# Substitutions in a minibinder against a HEPN domain-containing protein

The target is a HEPN domain-containing protein from a Candidatus Bathyarchaeota archaeon.

Target sequence: MSNDKIVIKTKHGELSLEQLAEAQHGMAHLMKEVGERYHVLYYAARALNWKLAQYQLNQVIALFRIGATLRPKFTEDLNGFIKMHFHPMSEAIRAQDFTKNMDTPSSISCSQKTHPRCTT

Starting binder: MSFKDEMKKLIENIKSEEEFFEAFMELAGYMSPIIFSAGKEGSPEDVKEMEEALELERELVEKYDEQFN

Backbone model:
Amino acid sequence: MSNDKIVIKTKHGELSLEQLAEAQHGMAHLMKEVGERYHVLYYAARALNWKLAQYQLNQVIALFRIGATLRPKFTEDLNGFIKMHFHPMSEAIRAQDFTKNMDTPSSISCSQKTHPRCTT
Amino acid sequence: MSFKDEMKKLIENIKSEEEFFEAFMELAGYMSPIIFSAGKEGSPEDVKEMEEALELERELVEKYDEQFN
Repeated sequence: MSNDKIVIKTKHGELSLEQLAEAQHGMAHLMKEVGERYHVLYYAARALNWKLAQYQLNQVIALFRIGATLRPKFTEDLNGFIKMHFHPMSEAIRAQDFTKNMDTPSSISCSQKTHPRCTT
Repeated sequence: MSFKDEMKKLIENIKSEEEFFEAFMELAGYMSPIIFSAGKEGSPEDVKEMEEALELERELVEKYDEQFN
């Protein structure tokens, strides 16, 4: 019991918990990567490349789950966002049915007609 | 005031990580219902809104890097 330091064995050697924590990406890096993948997701949809869109969406979900693990004060918000937005988006790709993604805000009577997404 | 104008003011006045996170989630939530329809069917308005939101997201990340890194 002379060494209280916890170490994690990796394929390249041992890391302390302190070293592992220091190597973790910050929130800005995680948010930057999410933004880049949203950009690719948009262009995948433009190209009708739904396999690429699903891959990028899965990576965004993984990034949100990492954030929910590493930043406890954001856990509920990030997990809730996955369920509210990313799961329906993944289902739309799987079903090849995007009417739900387009239909809800624009096909329902929109009380905020000045909102950019509300078109008649 | 447009969504773009509101988000620019919000980003300019961010003072905490919590406000930054809220702004990021607001942008992500704005984009998620339109991202596939803007990509697939591409009405000019939806395309404009999507591209403006992506630009705002870039500005937000740059602001965070300046302020918290």

All structures and outcomes here are computed predictions, with no measurements behind them.

## 1. S32N + F36Y

Binder Ser32 hydrogen-bonds to target His85, while Phe36, also on the binder's helix 2, lies among target Leu41, Trp50, Met89, Ile93 and Phe98. The candidate ranks higher than the start and becomes the running best. The binder shifts, its Asn32 hydrogen-bonding to target Tyr38 and its Tyr36 to the backbone of target Met89. These bonds may help, but neither substitution can be credited alone.

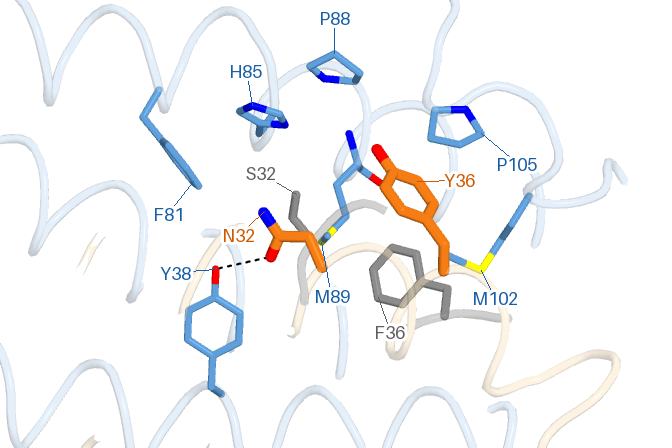
S32N + F36Y, with old side chains gray, new ones orange and target residues, including Tyr38, His85 and Met89, blue. In every panel, a dashed line is a polar contact in that particular model; the text goes by what most predictions agree on, which may be fewer bonds.

## 2. M25Y + S43Y

Binder Met25 nestles against target Phe64, Leu78 and Phe81; the binder's loop residue Ser43 only grazes target Arg46. The calculation strongly disfavors the pair. In a shifted pose, binder Tyr25 trades target Phe64 for Asp77, and binder Tyr43 reaches target Arg117. A rigid ring may fit that hydrophobic patch less well than flexible methionine.

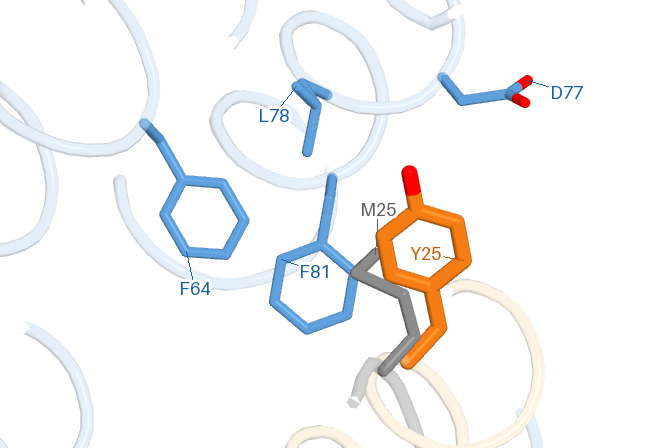
M25Y beside target Phe64, Asp77, Leu78 and Phe81.

## 3. M31V + N32S + Y64F

Binder Met31 and Asn32 engage target Tyr38, and Tyr64 on binder helix 3 covers target Met27, Ala28 and Met31. This candidate is far inferior by the score. Binder Val31 still touches target Tyr38 and binder Ser32 still hydrogen-bonds to it, but binder Phe64 keeps only target Ala28. Thinner packing is a plausible cause.

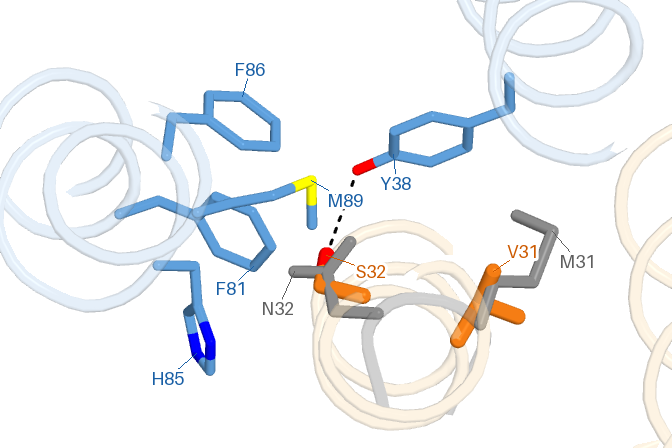
M31V + N32S near target Tyr38, His85 and Met89.

## 4. E18Q + F24E

On helix 2, binder Glu18 forms a salt bridge with target Lys73, and binder Phe24 rests on target Met31, Val34 and Phe64. The substitutions are predicted to weaken binding greatly. The salt bridge disappears, and binder Glu24 retains only target Met31. Placing a charge against this nonpolar surface is probably costly.

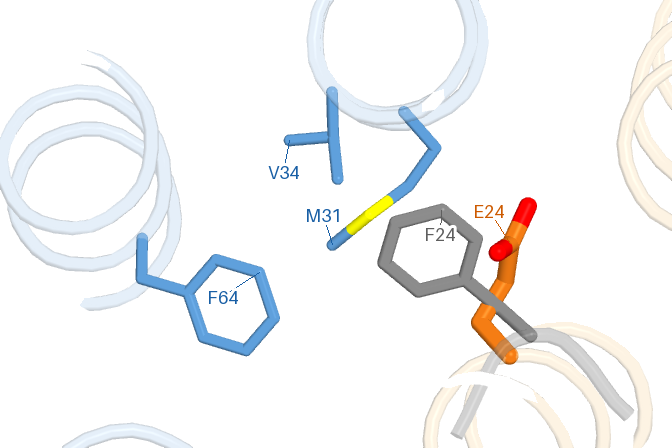
F24E with target Met31, Val34 and Phe64.

## 5. E18W + A38F

Binder Glu18 touches target Phe74 as well as Lys73, while binder Ala38, late in helix 2, meets target Tyr42, Ala45 and Arg46. The result ranks far lower. The pose moves: binder Trp18 lies against target Asp77 with no salt bridge, and binder Phe38 misses target Ala45. Lost charge pairing or added bulk could be responsible.

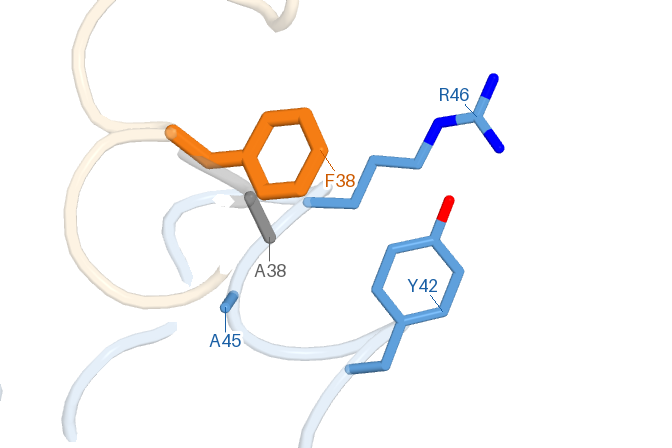
A38F with target Tyr42, Ala45 and Arg46.

## 6. F24R + N32S

Binder Phe24 occupies its hydrophobic patch, and binder Asn32 bonds to target Tyr38. By the score, the candidate is much inferior. With the binder displaced, its Arg24 bonds to the backbone of target Met31 but leaves target Val34 and Phe64, and its Ser32 lacks the Tyr38 bond. Both charges tried at position 24 shed the same contacts, suggesting a need for a nonpolar group.

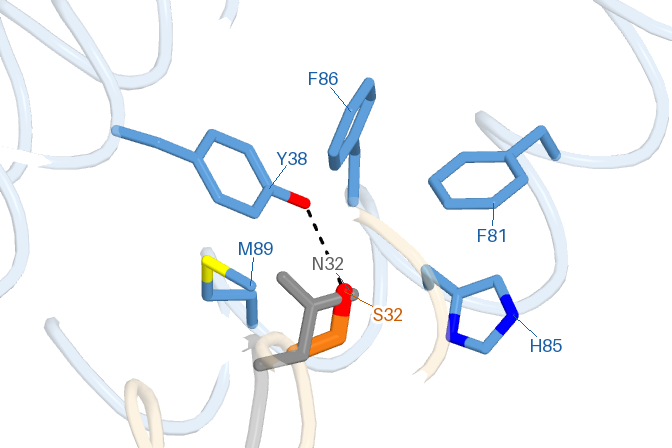
N32S near target Tyr38, His85 and Met89.

## 7. G29K + I34L

Within helix 2, binder Gly29 scarcely reaches target Phe81, and binder Ile34 leans on target Tyr42. The calculation favors this pair, which joins the running best. Binder Lys29 stretches along target Phe81 and His85, binder Leu34 keeps target Tyr42, and binder Tyr64 gains a hydrogen bond to target Arg71. Lysine's hydrocarbon stem may supply packing that glycine cannot.

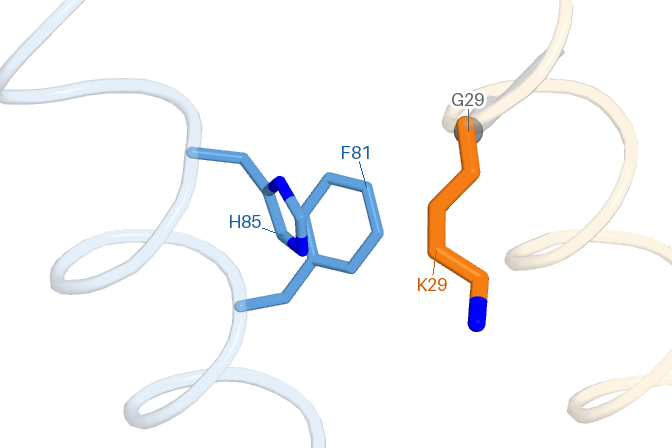
G29K beside target Phe81 and His85.

## 8. M31W + A38I

Binder Met31 contacts target Tyr38, and binder Ala38 sits by target Tyr42, Ala45 and Arg46. Binding is predicted to weaken sharply. Binder Trp31 adds target Gly35, binder Ile38 loses target Ala45, and binder Leu60 and Tyr64 part from target Met31. The bulky indole may disturb the seating of helix 3.

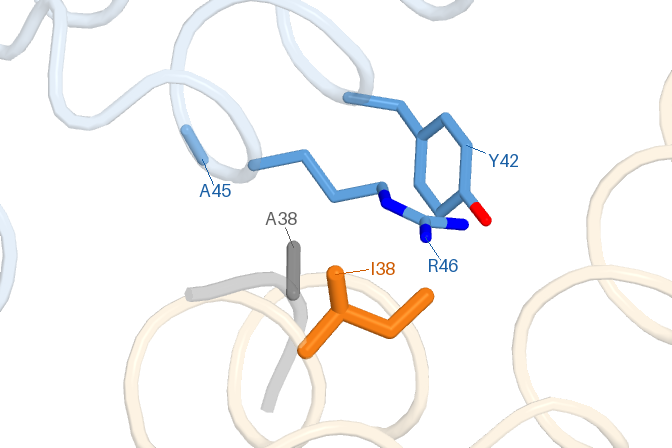
A38I with target Tyr42, Ala45 and Arg46.

## 9. P33F + A38N

Binder Pro33 has no consistent target partner, whereas binder Ala38 adjoins target Tyr42, Ala45 and Arg46. The candidate ranks about level, so the running best stands. Binder Phe33 reaches target Pro105 and Arg117, and binder Asn38 hydrogen-bonds to target Tyr42 and Arg46. The added contacts do not explain the flat result.

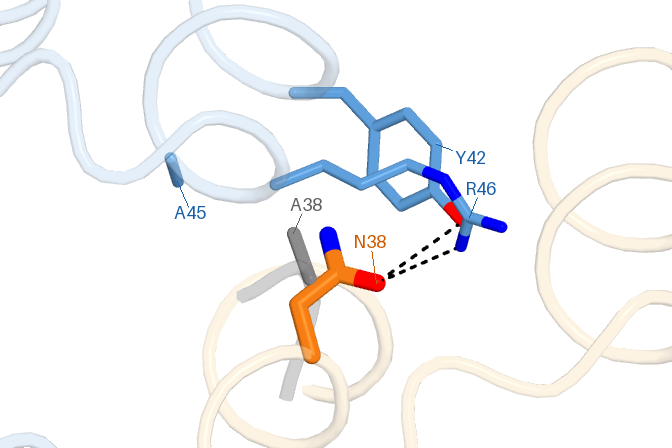
A38N with target Tyr42, Ala45 and Arg46.

## 10. I35M + Y36I

Binder Ile35 fits among target Tyr38, Leu41, Tyr42 and Met89, and binder Tyr36 bonds to the Met89 backbone. This pair ranks lower. Binder Met35 keeps the same neighbors, but binder Ile36 leaves target Met89 for Ile93 and Gln96. Lost packing on Met89, or methionine's greater flexibility at position 35, may account for the drop.

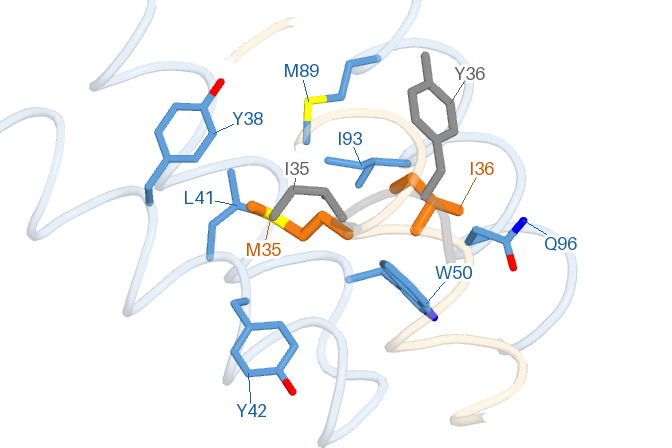
I35M + Y36I among target Tyr38, Leu41, Tyr42, Met89, Ile93 and Gln96.

## 11. Y36L + V47R + M50F

Binder Tyr36 touches target Met89 and Ala92; on helix 3, binder Val47 meets target Tyr42 and Arg46, and binder Met50 meets target Tyr38 and Tyr42. Superior by the score, the candidate becomes the running best. Binder Leu36 keeps both neighbors without the hydrogen bond, and binder Phe50 adds target His39. Broader aromatic packing may outweigh the like charges of binder Arg47 and nearby target Arg46, though no substitution is isolated.

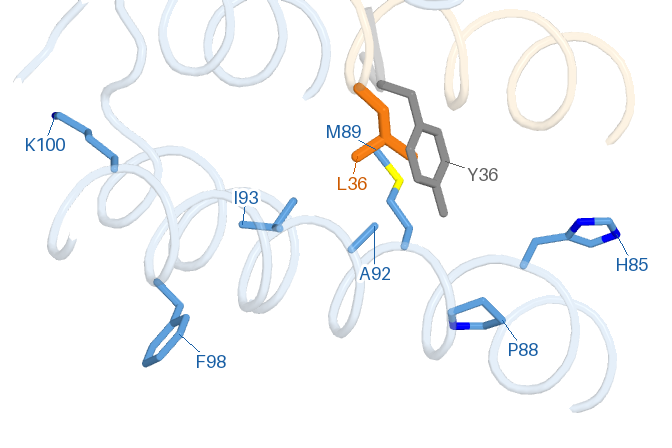
Y36L near target Met89, Ala92 and Ile93.

## 12. M31L + L34R

Binder Met31 rests on target Tyr38, while binder Leu34 now only brushes target Tyr42. The calculation disfavors the change. Binder Leu31 keeps target Tyr38, but binder Asn32 loses its packing there, binder Lys29 leaves target His85, and binder Arg34 finds no stable partner. The middle of helix 2 may sit less snugly.

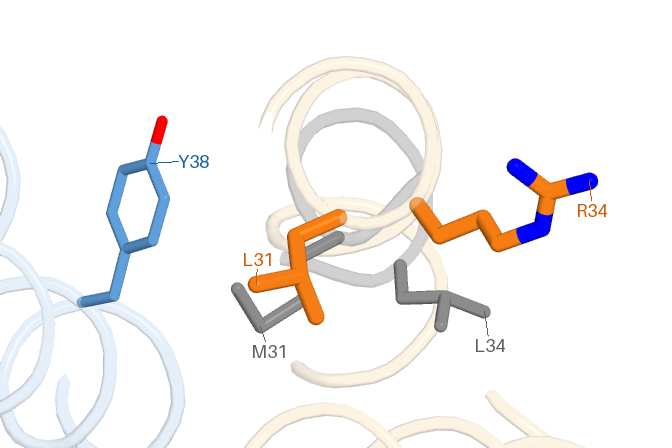
M31L + L34R with target Tyr38.

## 13. R47L + D65L

Binder Arg47 lies on target Tyr42 near Arg46, and binder Asp65, late in helix 3, touches target Ala28. Predicted binding is essentially unchanged, and neither substitution is kept. The leucines preserve the packing, while binder Glu18 loses its salt bridge. That loss may offset any relief from repulsion, or the repulsion may be minor.

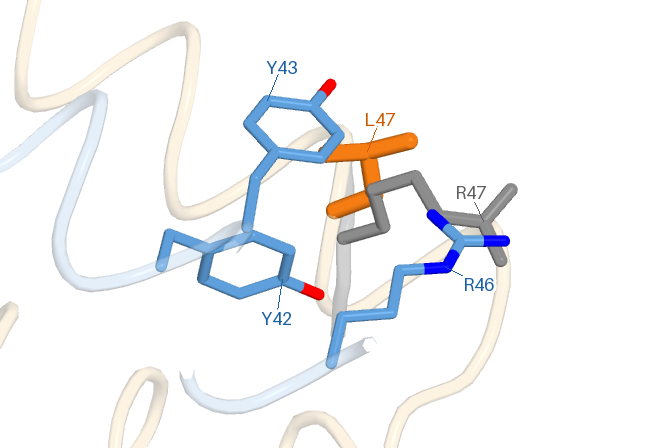
R47L with target Tyr42, Tyr43 and Arg46.

## 14. M25I + I35M

Binder Met25 now contacts target Phe81, and binder Ile35 remains amid target Tyr38, Leu41, Tyr42 and Met89. The candidate ranks much lower. Both positions keep their partners and binder Ile25 adds target Phe64, although binder Tyr64 loses its bond to target Arg71. The contacts hardly explain so large a fall; side-chain shape may matter.

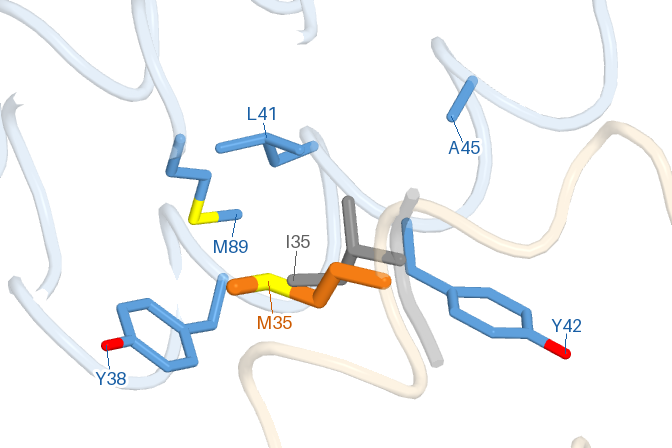
I35M among target Tyr38, Leu41, Tyr42 and Met89.

## 15. A38I + R47H

Binder Ala38 and Arg47 both border target Tyr42 and Arg46. The calculation has no clear preference, leaving the running best in place. Binder His47 hydrogen-bonds to target Tyr42, while binder Ile38 loses target Ala45 and binder Glu18 its salt bridge, so gains and losses may cancel. Isoleucine's tolerance here casts suspicion on M31W in candidate 8.

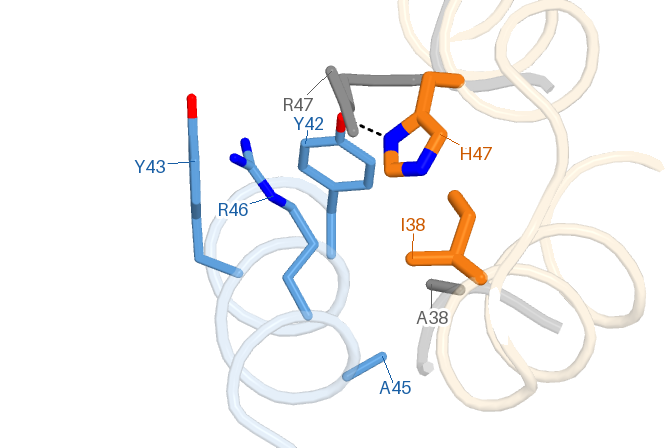
A38I + R47H with target Tyr42, Tyr43, Ala45 and Arg46.

## 16. M25K + V61F

Binder Met25 touches target Phe81, and Val61 on binder helix 3 tucks against target Ala28, Met31 and Lys32. The pair is heavily disfavored by the calculation. Binder Lys25 gains a salt bridge to target Asp77, and binder Phe61 moves toward target Val34 and Gly35, but binder Asn32 and Ile35 lose packing on target Tyr38. The larger ring may crowd the interface, or the charge may suit its surroundings poorly.

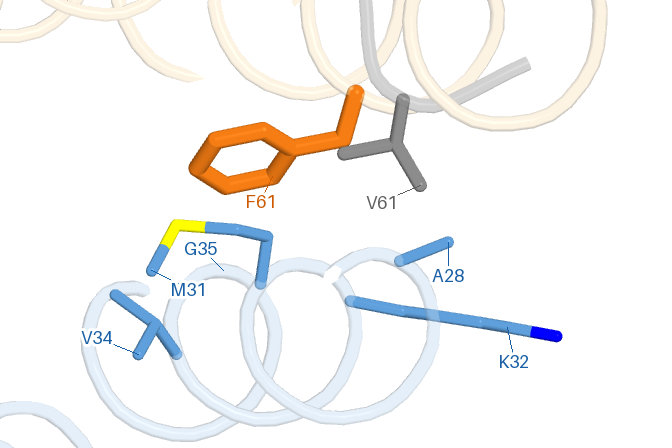
V61F with target Ala28, Met31, Lys32, Val34 and Gly35.

## 17. A38M + E51M

Binder Ala38 meets target Tyr42, Ala45 and Arg46, and Glu51 on binder helix 3 hydrogen-bonds to target Tyr43. The ranking is about the same, and the pair is not adopted. Binder Met38 keeps alanine's partners, while binder Met51 exchanges the bond for packing on target His39 and Tyr42, apparently an even trade.

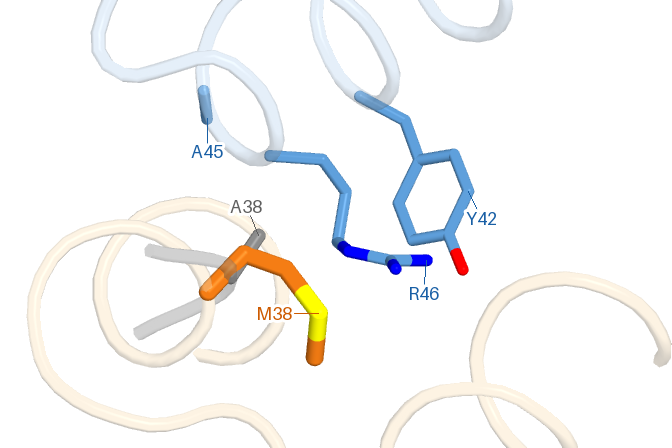
A38M with target Tyr42, Ala45 and Arg46.

## What the predictions favor

The overall best is candidate 11, which ranks far higher than the start and carries G29K + S32N + I34L + F36L + V47R + M50F.

Final binder: MSFKDEMKKLIENIKSEEEFFEAFMELAKYMNPLILSAGKEGSPEDRKEFEEALELERELVEKYDEQFN

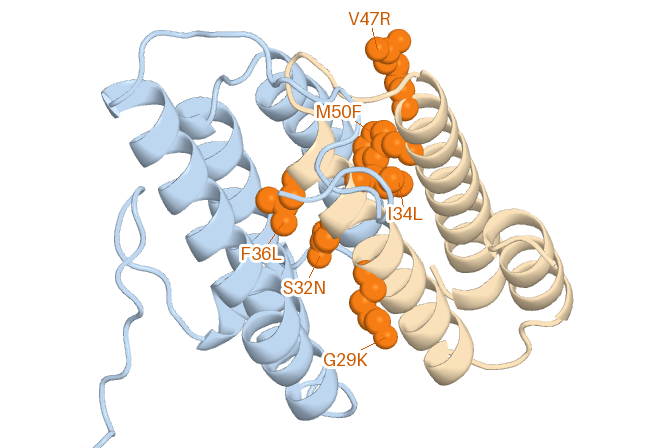
The final complex, with the target pale blue, the binder pale orange and side chains that differ from the start as orange spheres.

Because substitutions always come in groups, preferences at single positions are inferences. The predictions favor a largely hydrophobic face on binder helix 2: Phe21, Phe24 and Met25 cover the target patch formed by Met31, Phe64, Leu78 and Phe81, while binder Met31, Ile35 and Leu36 span target Tyr38 to Met89. Binder position 29 appears to suit a long side chain, and position 32 an asparagine that bonds to target Tyr38.

On binder helix 3, the favored design has aromatic Phe50 against target Tyr38, His39 and Tyr42, with compact Val61 and aromatic Tyr64 over target Ala28 and Met31. Binder Glu17 and Glu18 add modelled salt bridges to target Arg71 and Lys73. Binder positions 38 and 47 accept several side chains without evident gain.

The predictions argue against charge at binder position 24, replacing Glu18, Met25, Met31 or Ile35, and a large ring at position 61. They appear to reward well-fitted nonpolar packing more consistently than extra hydrogen bonds or salt bridges.